Scientist: The target is a bacterial PIN family toxin component of a toxin-antitoxin system.

Target sequence: MRVFFDSNVLLSAALWPHGATAACYRSAVAHEHVIVVSDYVLDEVRRVSERKFPARVGVIEQFLVAMRDFTVQVGTPTKATSEESAVRDEADRPVLRGAKAAGCDFLVTGDRDLLEADIRSPSVLTPAEYVSRYSTD

Starting binder: GEEFFEEFIAEFYRAFARRMRRRSRAARREFRRLFRRLLRQLRSAPDFESRVEAVQRFLFYIYLFMAEQGFPEEDLELLRRFQRRFRRLVRRA

Folding the sequences together gives this model.
Amino acid sequence: MRVFFDSNVLLSAALWPHGATAACYRSAVAHEHVIVVSDYVLDEVRRVSERKFPARVGVIEQFLVAMRDFTVQVGTPTKATSEESAVRDEADRPVLRGAKAAGCDFLVTGDRDLLEADIRSPSVLTPAEYVSRYSTD
Amino acid sequence: GEEFFEEFIAEFYRAFARRMRRRSRAARREFRRLFRRLLRQLRSAPDFESRVEAVQRFLFYIYLFMAEQGFPEEDLELLRRFQRRFRRLVRRA
Repeated sequence: MRVFFDSNVLLSAALWPHGATAACYRSAVAHEHVIVVSDYVLDEVRRVSERKFPARVGVIEQFLVAMRDFTVQVGTPTKATSEESAVRDEADRPVLRGAKAAGCDFLVTGDRDLLEADIRSPSVLTPAEYVSRYSTD
Repeated sequence: GEEFFEEFIAEFYRAFARRMRRRSRAARREFRRLFRRLLRQLRSAPDFESRVEAVQRFLFYIYLFMAEQGFPEEDLELLRRFQRRFRRLVRRA
């Protein structure tokens, strides 16, 4: 299984180790899922961390370093697809595009625009749905 | 050869077993469970790349576990030092 976590899931996992998003990362590792991260998501994480969590940038960067050797980093295709037009927020379209191009089975997000879009592949799940499906006890 | 796996793993265990003594019985039990799982995976791995992957998976999971358990930054930094050291050992092999 290949799983793609969006930028807010990554940020939350780094900042709140007890939270549901951190549990997603533990579940993915325990079930030997391939964790995929795109250049677009990494750039967004860094930009949002500087803007919204300036005192915590060090914590977030340390999480990125810790995940480096285990995760698969991919590029984001520049050409939009017709399917991503179902995603209302244009800023979310590169997230979906990267996940599809990387052949991900799951896109894990709390973003309503991605969750409500009629996307056939990848399967779009909330953090709670992912953890429920792939429990670690 | 590949005896660096055993040396690396022994060194890791000595460093982190000591740090686990200050933690709950449940946390110490989980650490030992994860470590035993790694040893099984290394014994059954079909090739070098599978062994490398098992160690990388283990080290990242231990990072997530330590962060969840509220380990101090110095312990998380020590773990990242082990990650860097393992990467160097793999490059030389």

Every structure and outcome here is a model's prediction, untested by experiment.

What happens with lysine in place of Arg57, in the binder's third helix?

Colleague: Computed binding goes down sharply. Arg57 lies against the target's Val29, Glu32 and Phe70, whereas the lysine version has no reliable bound arrangement. The positive charge is kept, so arginine's reach or its broad, flat tip probably matters.

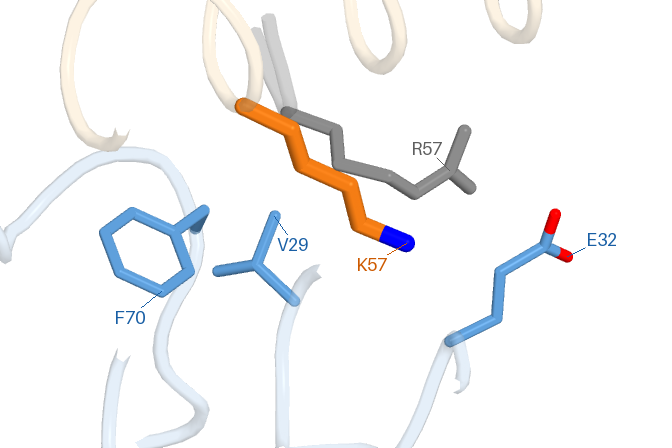
Lysine in place of binder Arg57 near Val29, Glu32 and Phe70, with the old side chain gray, the new one orange and target residues blue. In every panel, a dashed line is a polar contact in that particular model; the text counts only contacts that most of the models share.

Scientist: Next, leucine in place of both Phe60 and Arg87?

Colleague: Predicted affinity is far lower, and the complex becomes uncertain. The binder's Phe60 sits among the target's Tyr25, Val29, Ala66, Met67 and Phe70, while its Arg87 forms a salt bridge with target Asp69. Leucine may underfill that hydrophobic patch and cannot make the bridge, so either edit could be responsible.

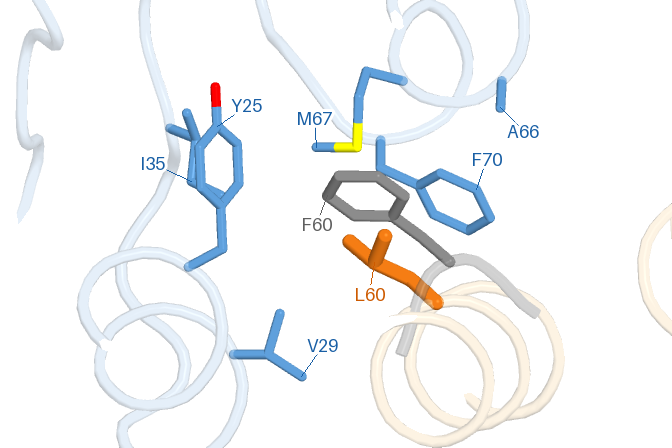
Leucine in place of binder Phe60, with target Tyr25, Val29, Ala66, Met67 and Phe70.

Scientist: How about methionine in place of Gln41 and serine in place of Gln83?

Colleague: The pair is predicted to weaken binding greatly, leaving no dependable placement. Gln41, in the binder's second helix, only grazes target Glu32. Gln83, in the fourth, rests against target Ala66 and hydrogen-bonds to its backbone. Serine may be too short for that, though its effect is not isolated.

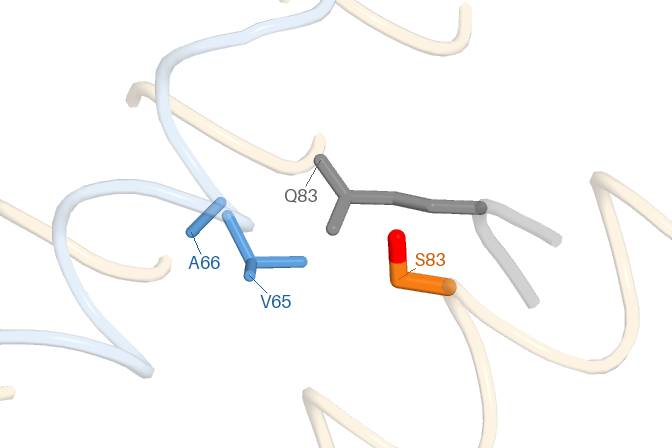
Serine in place of binder Gln83, beside target Val65 and Ala66.

Scientist: And histidine in place of Arg37, with methionine in place of Arg57?

Colleague: Computed binding drops a long way, and the binder's position is unresolved. Both arginines meet the target's Glu32, Arg37 through a salt bridge. Methionine is neutral and histidine mostly so, which could leave that acid without a positive partner.

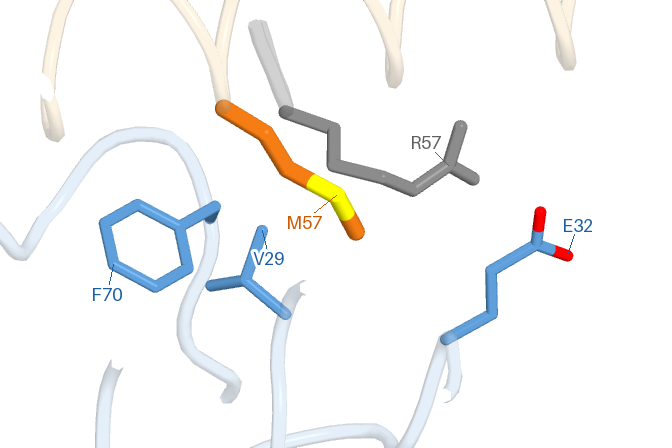
Methionine in place of binder Arg57, with target Val29, Glu32 and Phe70.

Scientist: What does tyrosine in place of Phe60 do by itself?

Colleague: Predicted affinity is much lower, with no trustworthy complex. The ring remains and only a hydroxyl is added. I infer that the patch around the target's Val29, Met67 and Phe70 lacks either room or a hydrogen-bond partner for it.

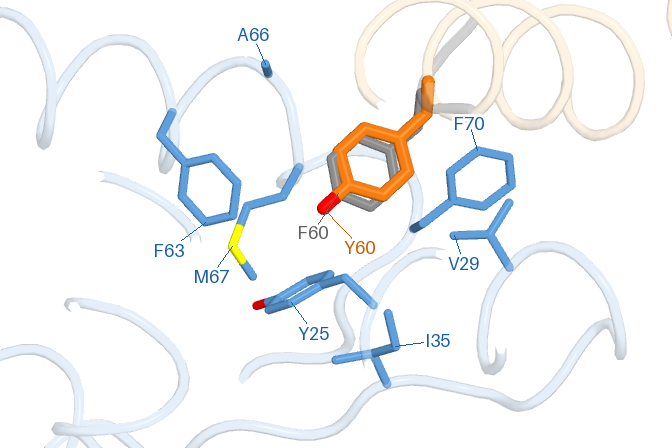
Tyrosine in place of binder Phe60, among target Tyr25, Val29, Phe63, Met67 and Phe70.

Scientist: And the reverse exchange, phenylalanine in place of the binder's Tyr63?

Colleague: That is predicted to weaken binding severely, and no clear docking emerges. The tyrosine leans on the target's Phe63 and Ala66, as phenylalanine could in principle. The hydroxyl seems to matter, but the starting contacts don't show why.

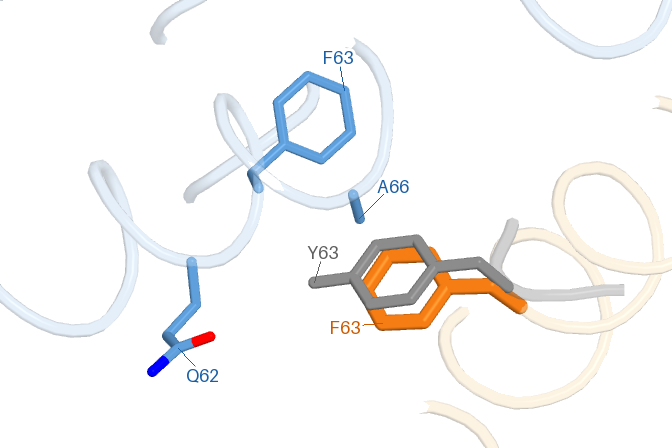
Phenylalanine in place of binder Tyr63, near target Gln62, Phe63 and Ala66.

Scientist: Take isoleucine in place of the binder's Glu68.

Colleague: Computed binding falls steeply, with no settled arrangement. Glu68 touches the target's His18 and Arg26, and makes a backbone hydrogen bond to His18. A branched, oily side chain plausibly suits these polar neighbours less well than an acid does.

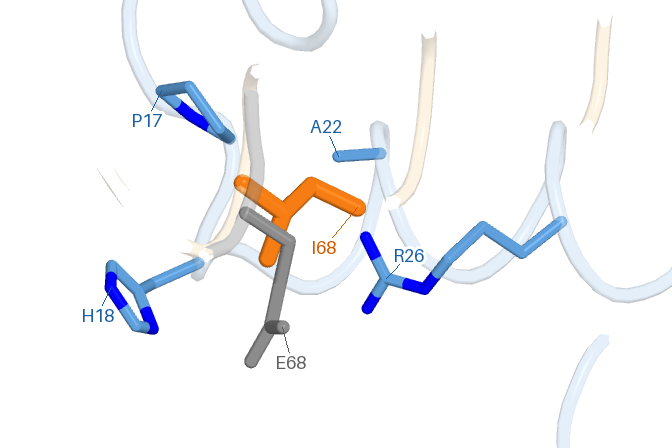
Isoleucine in place of binder Glu68, overlaid on the earlier design's pose, with target Pro17, His18 and Arg26.

Scientist: What about glutamine in place of Phe60, plus lysine in place of Arg80?

Colleague: Predicted affinity is far lower, and the model cannot place the binder with confidence. Glutamine brings a polar amide to the ring's hydrophobic site, a likely cost. Arg80 lies along the target's Gln62 and Val65, but the lysine's share cannot be separated.

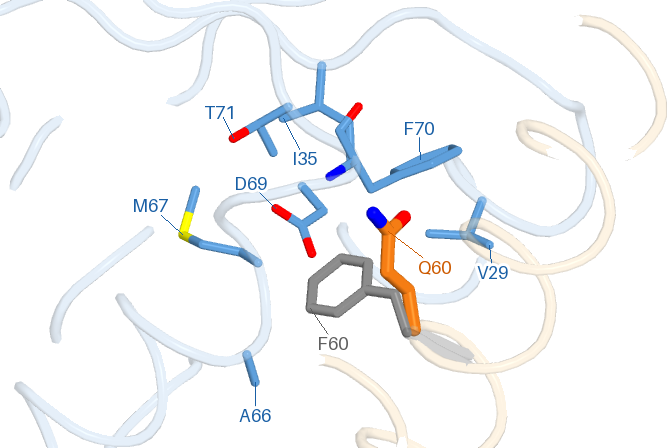
Glutamine in place of binder Phe60, overlaid on the earlier design's pose, with target Val29, Ala66, Met67 and Phe70.

Scientist: Suppose we have methionine in place of Leu64 and tyrosine in place of Glu73.

Colleague: Computed binding goes down heavily, without a credible bound structure. Leu64 nestles against the target's Tyr25, Arg26 and Phe63, and Glu73 hydrogen-bonds to target Gln62. Flexible methionine might fit less snugly, or bulky tyrosine might disrupt the polar contact.

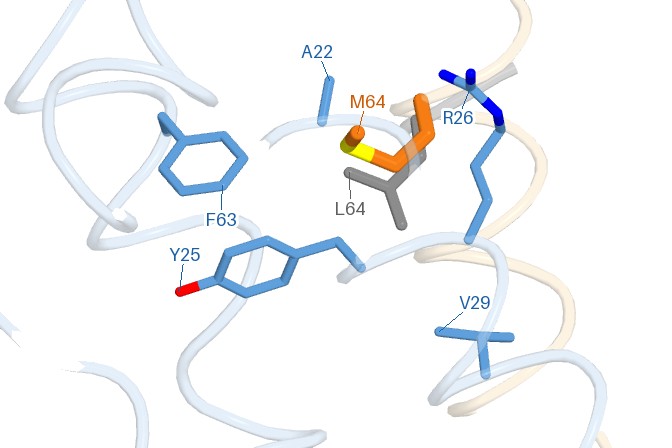
Methionine in place of binder Leu64, with target Tyr25, Arg26 and Phe63.

Scientist: How does arginine in place of Phe60 fare?

Colleague: It is predicted to weaken binding drastically, and the interface is left undefined. Burying a charge where the ring meets the target's Val29, Met67 and Phe70 should be costly. As with tyrosine, polarity appears unwelcome here.

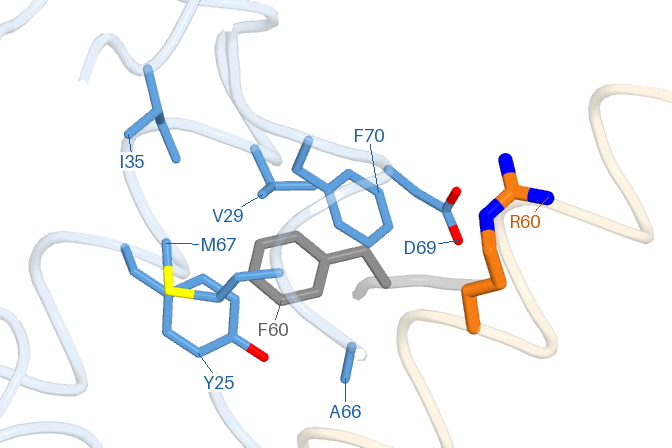
Arginine in place of binder Phe60, with target Tyr25, Val29, Met67, Asp69 and Phe70.

Scientist: And leucine in place of Arg80, in the binder's fourth helix?

Colleague: Predicted affinity is much higher, making this candidate the running best. Leucine keeps arginine's contacts with the target's Gln62 and Val65 and adds Ala66. A compact hydrophobic group probably suits that largely nonpolar stretch of helix better than a long, charged one. The binder's Tyr63 now touches and hydrogen-bonds to target Gln62, while its Glu73 loses the bond to that residue.

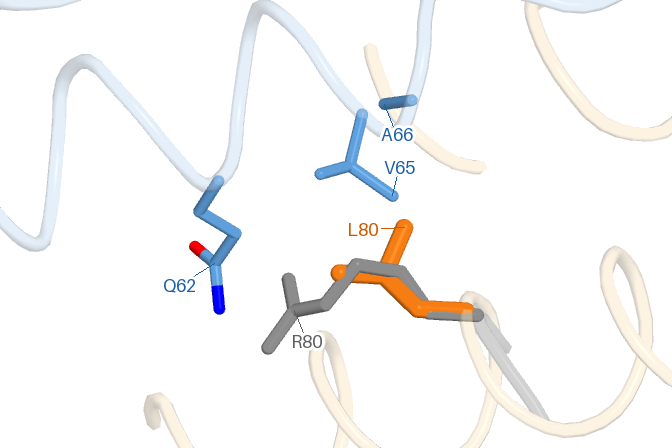
Leucine in place of binder Arg80, against target Gln62, Val65 and Ala66.

Scientist: Building on that, alanine in place of Leu64 and proline in place of Leu80?

Colleague: Computed binding goes far down from the running best, and no reliable complex remains. Alanine would leave space beside the target's Tyr25, Arg26 and Phe63. Proline could distort the binder's helix where it faces target Val65 and Ala66. Either might be enough.

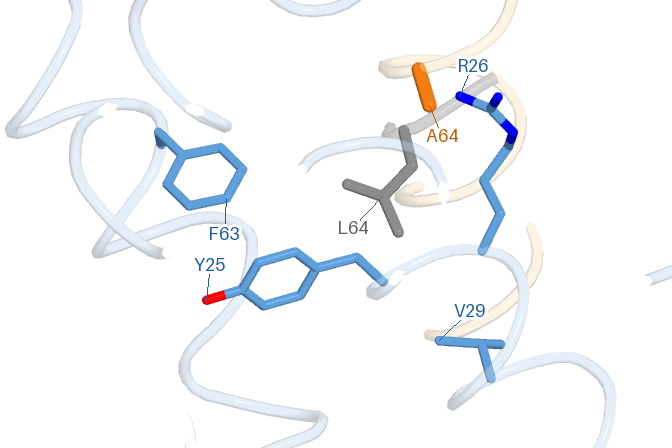
Alanine in place of binder Leu64, with target Tyr25, Arg26, Val29 and Phe63.

Scientist: What of aspartate in place of Tyr61 and leucine in place of Glu68?

Colleague: Together they are predicted to weaken binding greatly, with the docking uncertain. Tyr61 covers the target's Arg26, Val29 and Ala30, a surface that small, charged aspartate would struggle to match. Leucine, like isoleucine earlier, removes the acid beside target His18 and Arg26.

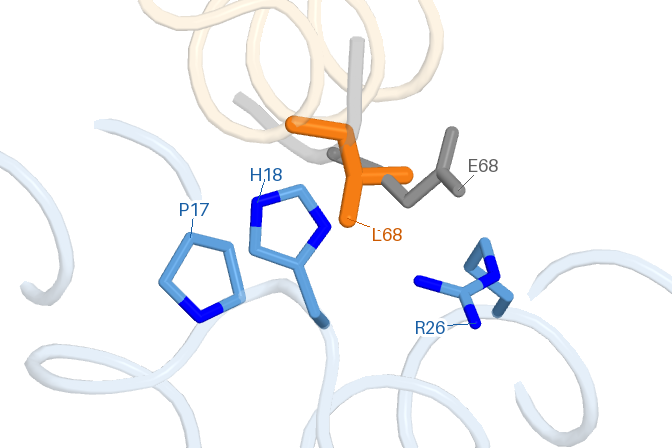
Leucine in place of binder Glu68, near target Pro17, His18 and Arg26.

Scientist: Now leucine in place of both Ala67 and Arg87 in the binder?

Colleague: Predicted affinity is lower. Leu67 keeps alanine's contact with target Pro17 and also reaches target Phe63, and binder Glu77 gains a hydrogen bond to target Gln62. But Leu87 only skims target Asp69. The salt bridge is gone, although so is a possible repulsion from target Arg68. The binder's Gln56 and Leu80 also part from target Asp69 and Val65, respectively. These losses may outweigh the gains, though neither edit is isolated.

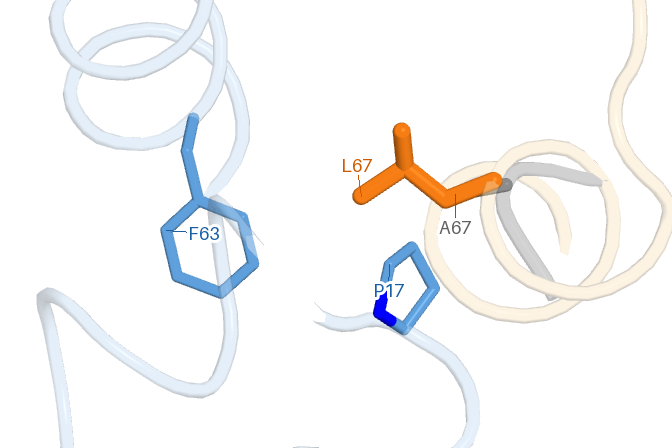
Leucine in place of binder Ala67, with target Pro17 and Phe63.

Scientist: What comes of tryptophan in place of Tyr61 and phenylalanine in place of Leu80?

Colleague: Computed binding goes down a great deal. Each larger side chain keeps the same neighbours, so those contacts don't explain it. Elsewhere, binder Gln56 reaches target Phe70 and binder Glu68 forms a salt bridge with target Arg26. However, binder Arg57 leaves target Glu32, binder Leu64 leaves target Tyr25, and binder Tyr63 loses its hydrogen bond to target Gln62. The extra bulk may shift the whole fit.

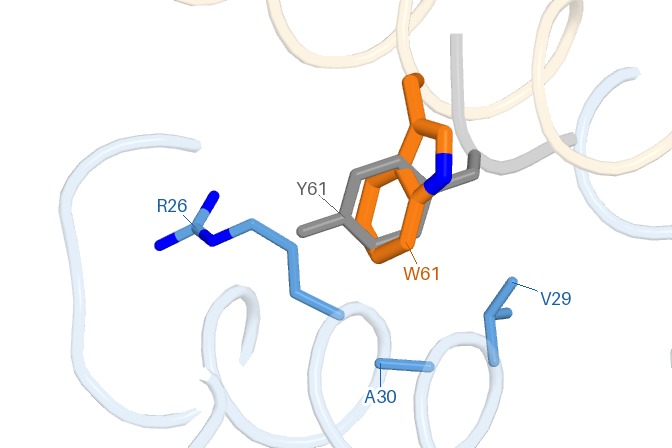
Tryptophan in place of binder Tyr61, over target Arg26, Val29 and Ala30.

Scientist: And histidine in place of Glu53, with arginine in place of Glu77?

Colleague: This is predicted to strengthen binding, and becomes the running best, retaining Leu80. Glu53 has no lasting target contact, whereas histidine rests against the target's Phe70. Arg77 only brushes target Gln62, as the glutamate does, and binder Glu73 regains its hydrogen bond there. The ring contact may help, as may removing acids near an interface containing target Glu32 and Asp69, but the credit cannot be divided.

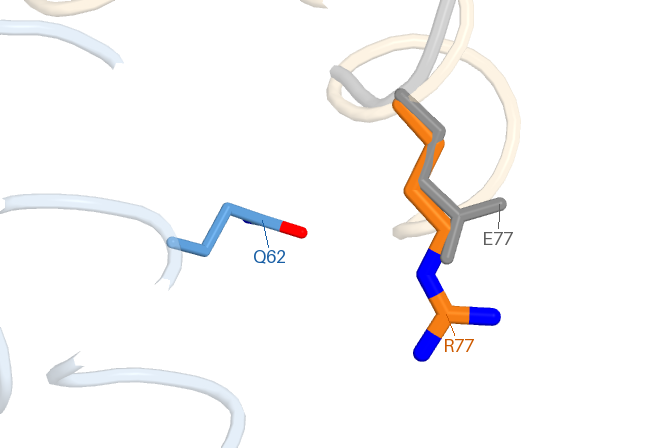
Arginine in place of binder Glu77, near target Gln62.

Scientist: From there, tryptophan in place of Tyr63 and serine in place of Leu80?

Colleague: Predicted affinity is far lower. Tryptophan keeps the tyrosine's neighbours and reaches target Val59, but lacks its hydrogen bond to target Gln62. Serine hardly meets the target's Gln62 and Val65, and gives up Ala66. Despite some new contacts elsewhere, binder Arg37 loses its bonds to target Glu32 and the Ala30 backbone, and binder Arg57 also leaves Glu32. Lost packing and lost polar links could both contribute.

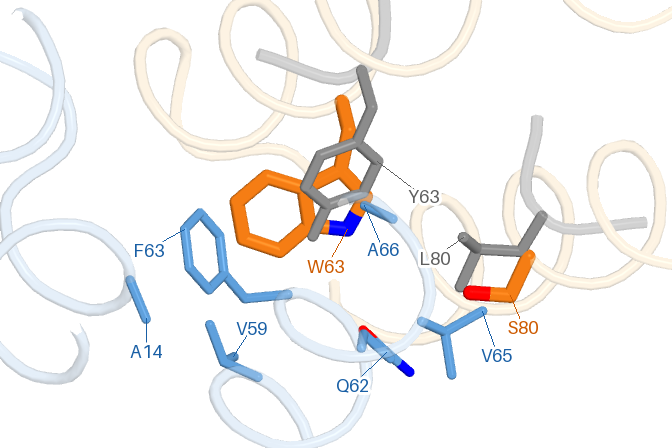
Tryptophan in place of binder Tyr63 and serine in place of binder Leu80, with target Val59, Gln62, Phe63, Val65 and Ala66.

Scientist: What about asparagine in place of Phe60 and tryptophan in place of Arg91?

Colleague: Computed binding goes down sharply, with no convincing placement. The binder's Arg91 has no persistent target contact, so suspicion falls on small, polar asparagine at the hydrophobic patch. That fits the other replacements of Phe60, though tryptophan could contribute.

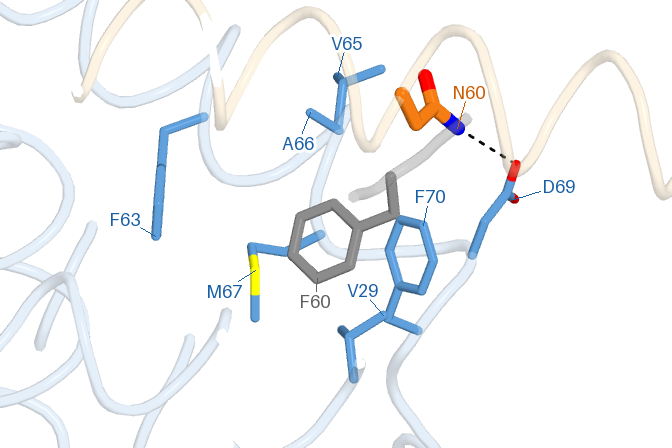
Asparagine in place of binder Phe60, with target Val29, Phe63, Ala66, Met67 and Phe70.

Scientist: Which candidate is best overall?

Colleague: The one with histidine in place of Glu53, arginine in place of Glu77 and leucine in place of Arg80. Its predicted affinity is much higher than the starting design's, and its interface is modelled with confidence.

Final binder: GEEFFEEFIAEFYRAFARRMRRRSRAARREFRRLFRRLLRQLRSAPDFESRVHAVQRFLFYIYLFMAEQGFPEEDLRLLLRFQRRFRRLVRRA

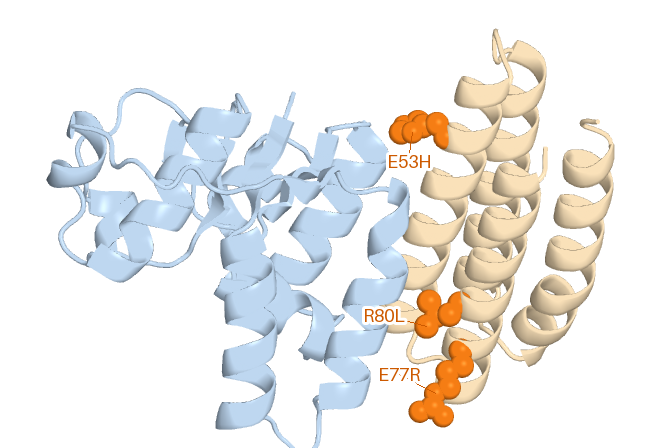
The whole final complex, with the target pale blue, the binder pale orange and side chains that differ from the start as orange spheres.

Scientist: So what does this target want from a binder?

Colleague: The predictions favor a close-fitting hydrophobic centre on the binder's third helix: Phe60 against the target's Tyr25, Val29, Ala66, Met67 and Phe70, flanked by binder Tyr61, Tyr63 and Leu64. On the fourth helix, they favor Leu80 over the target's Val65 and Ala66.

Around that centre they favor polar partners: binder Arg37 and Arg57 for target Glu32, binder Glu68 for target His18 and Arg26, and binder Tyr63 and Glu73 for target Gln62. Binder Gln83 bonds to the target's Ala66 backbone, and binder Arg87 pairs with target Asp69. The binder's His53 and Arg77 are favored as a pair.

In the binder, avoid added polarity at position 60, lysine at 57, phenylalanine at 63 and isoleucine at 68, each predicted to be costly alone. Evidence against larger rings at 61, 63 and 80, or small residues at 64, 80 and 83, comes only from combined edits and is less certain.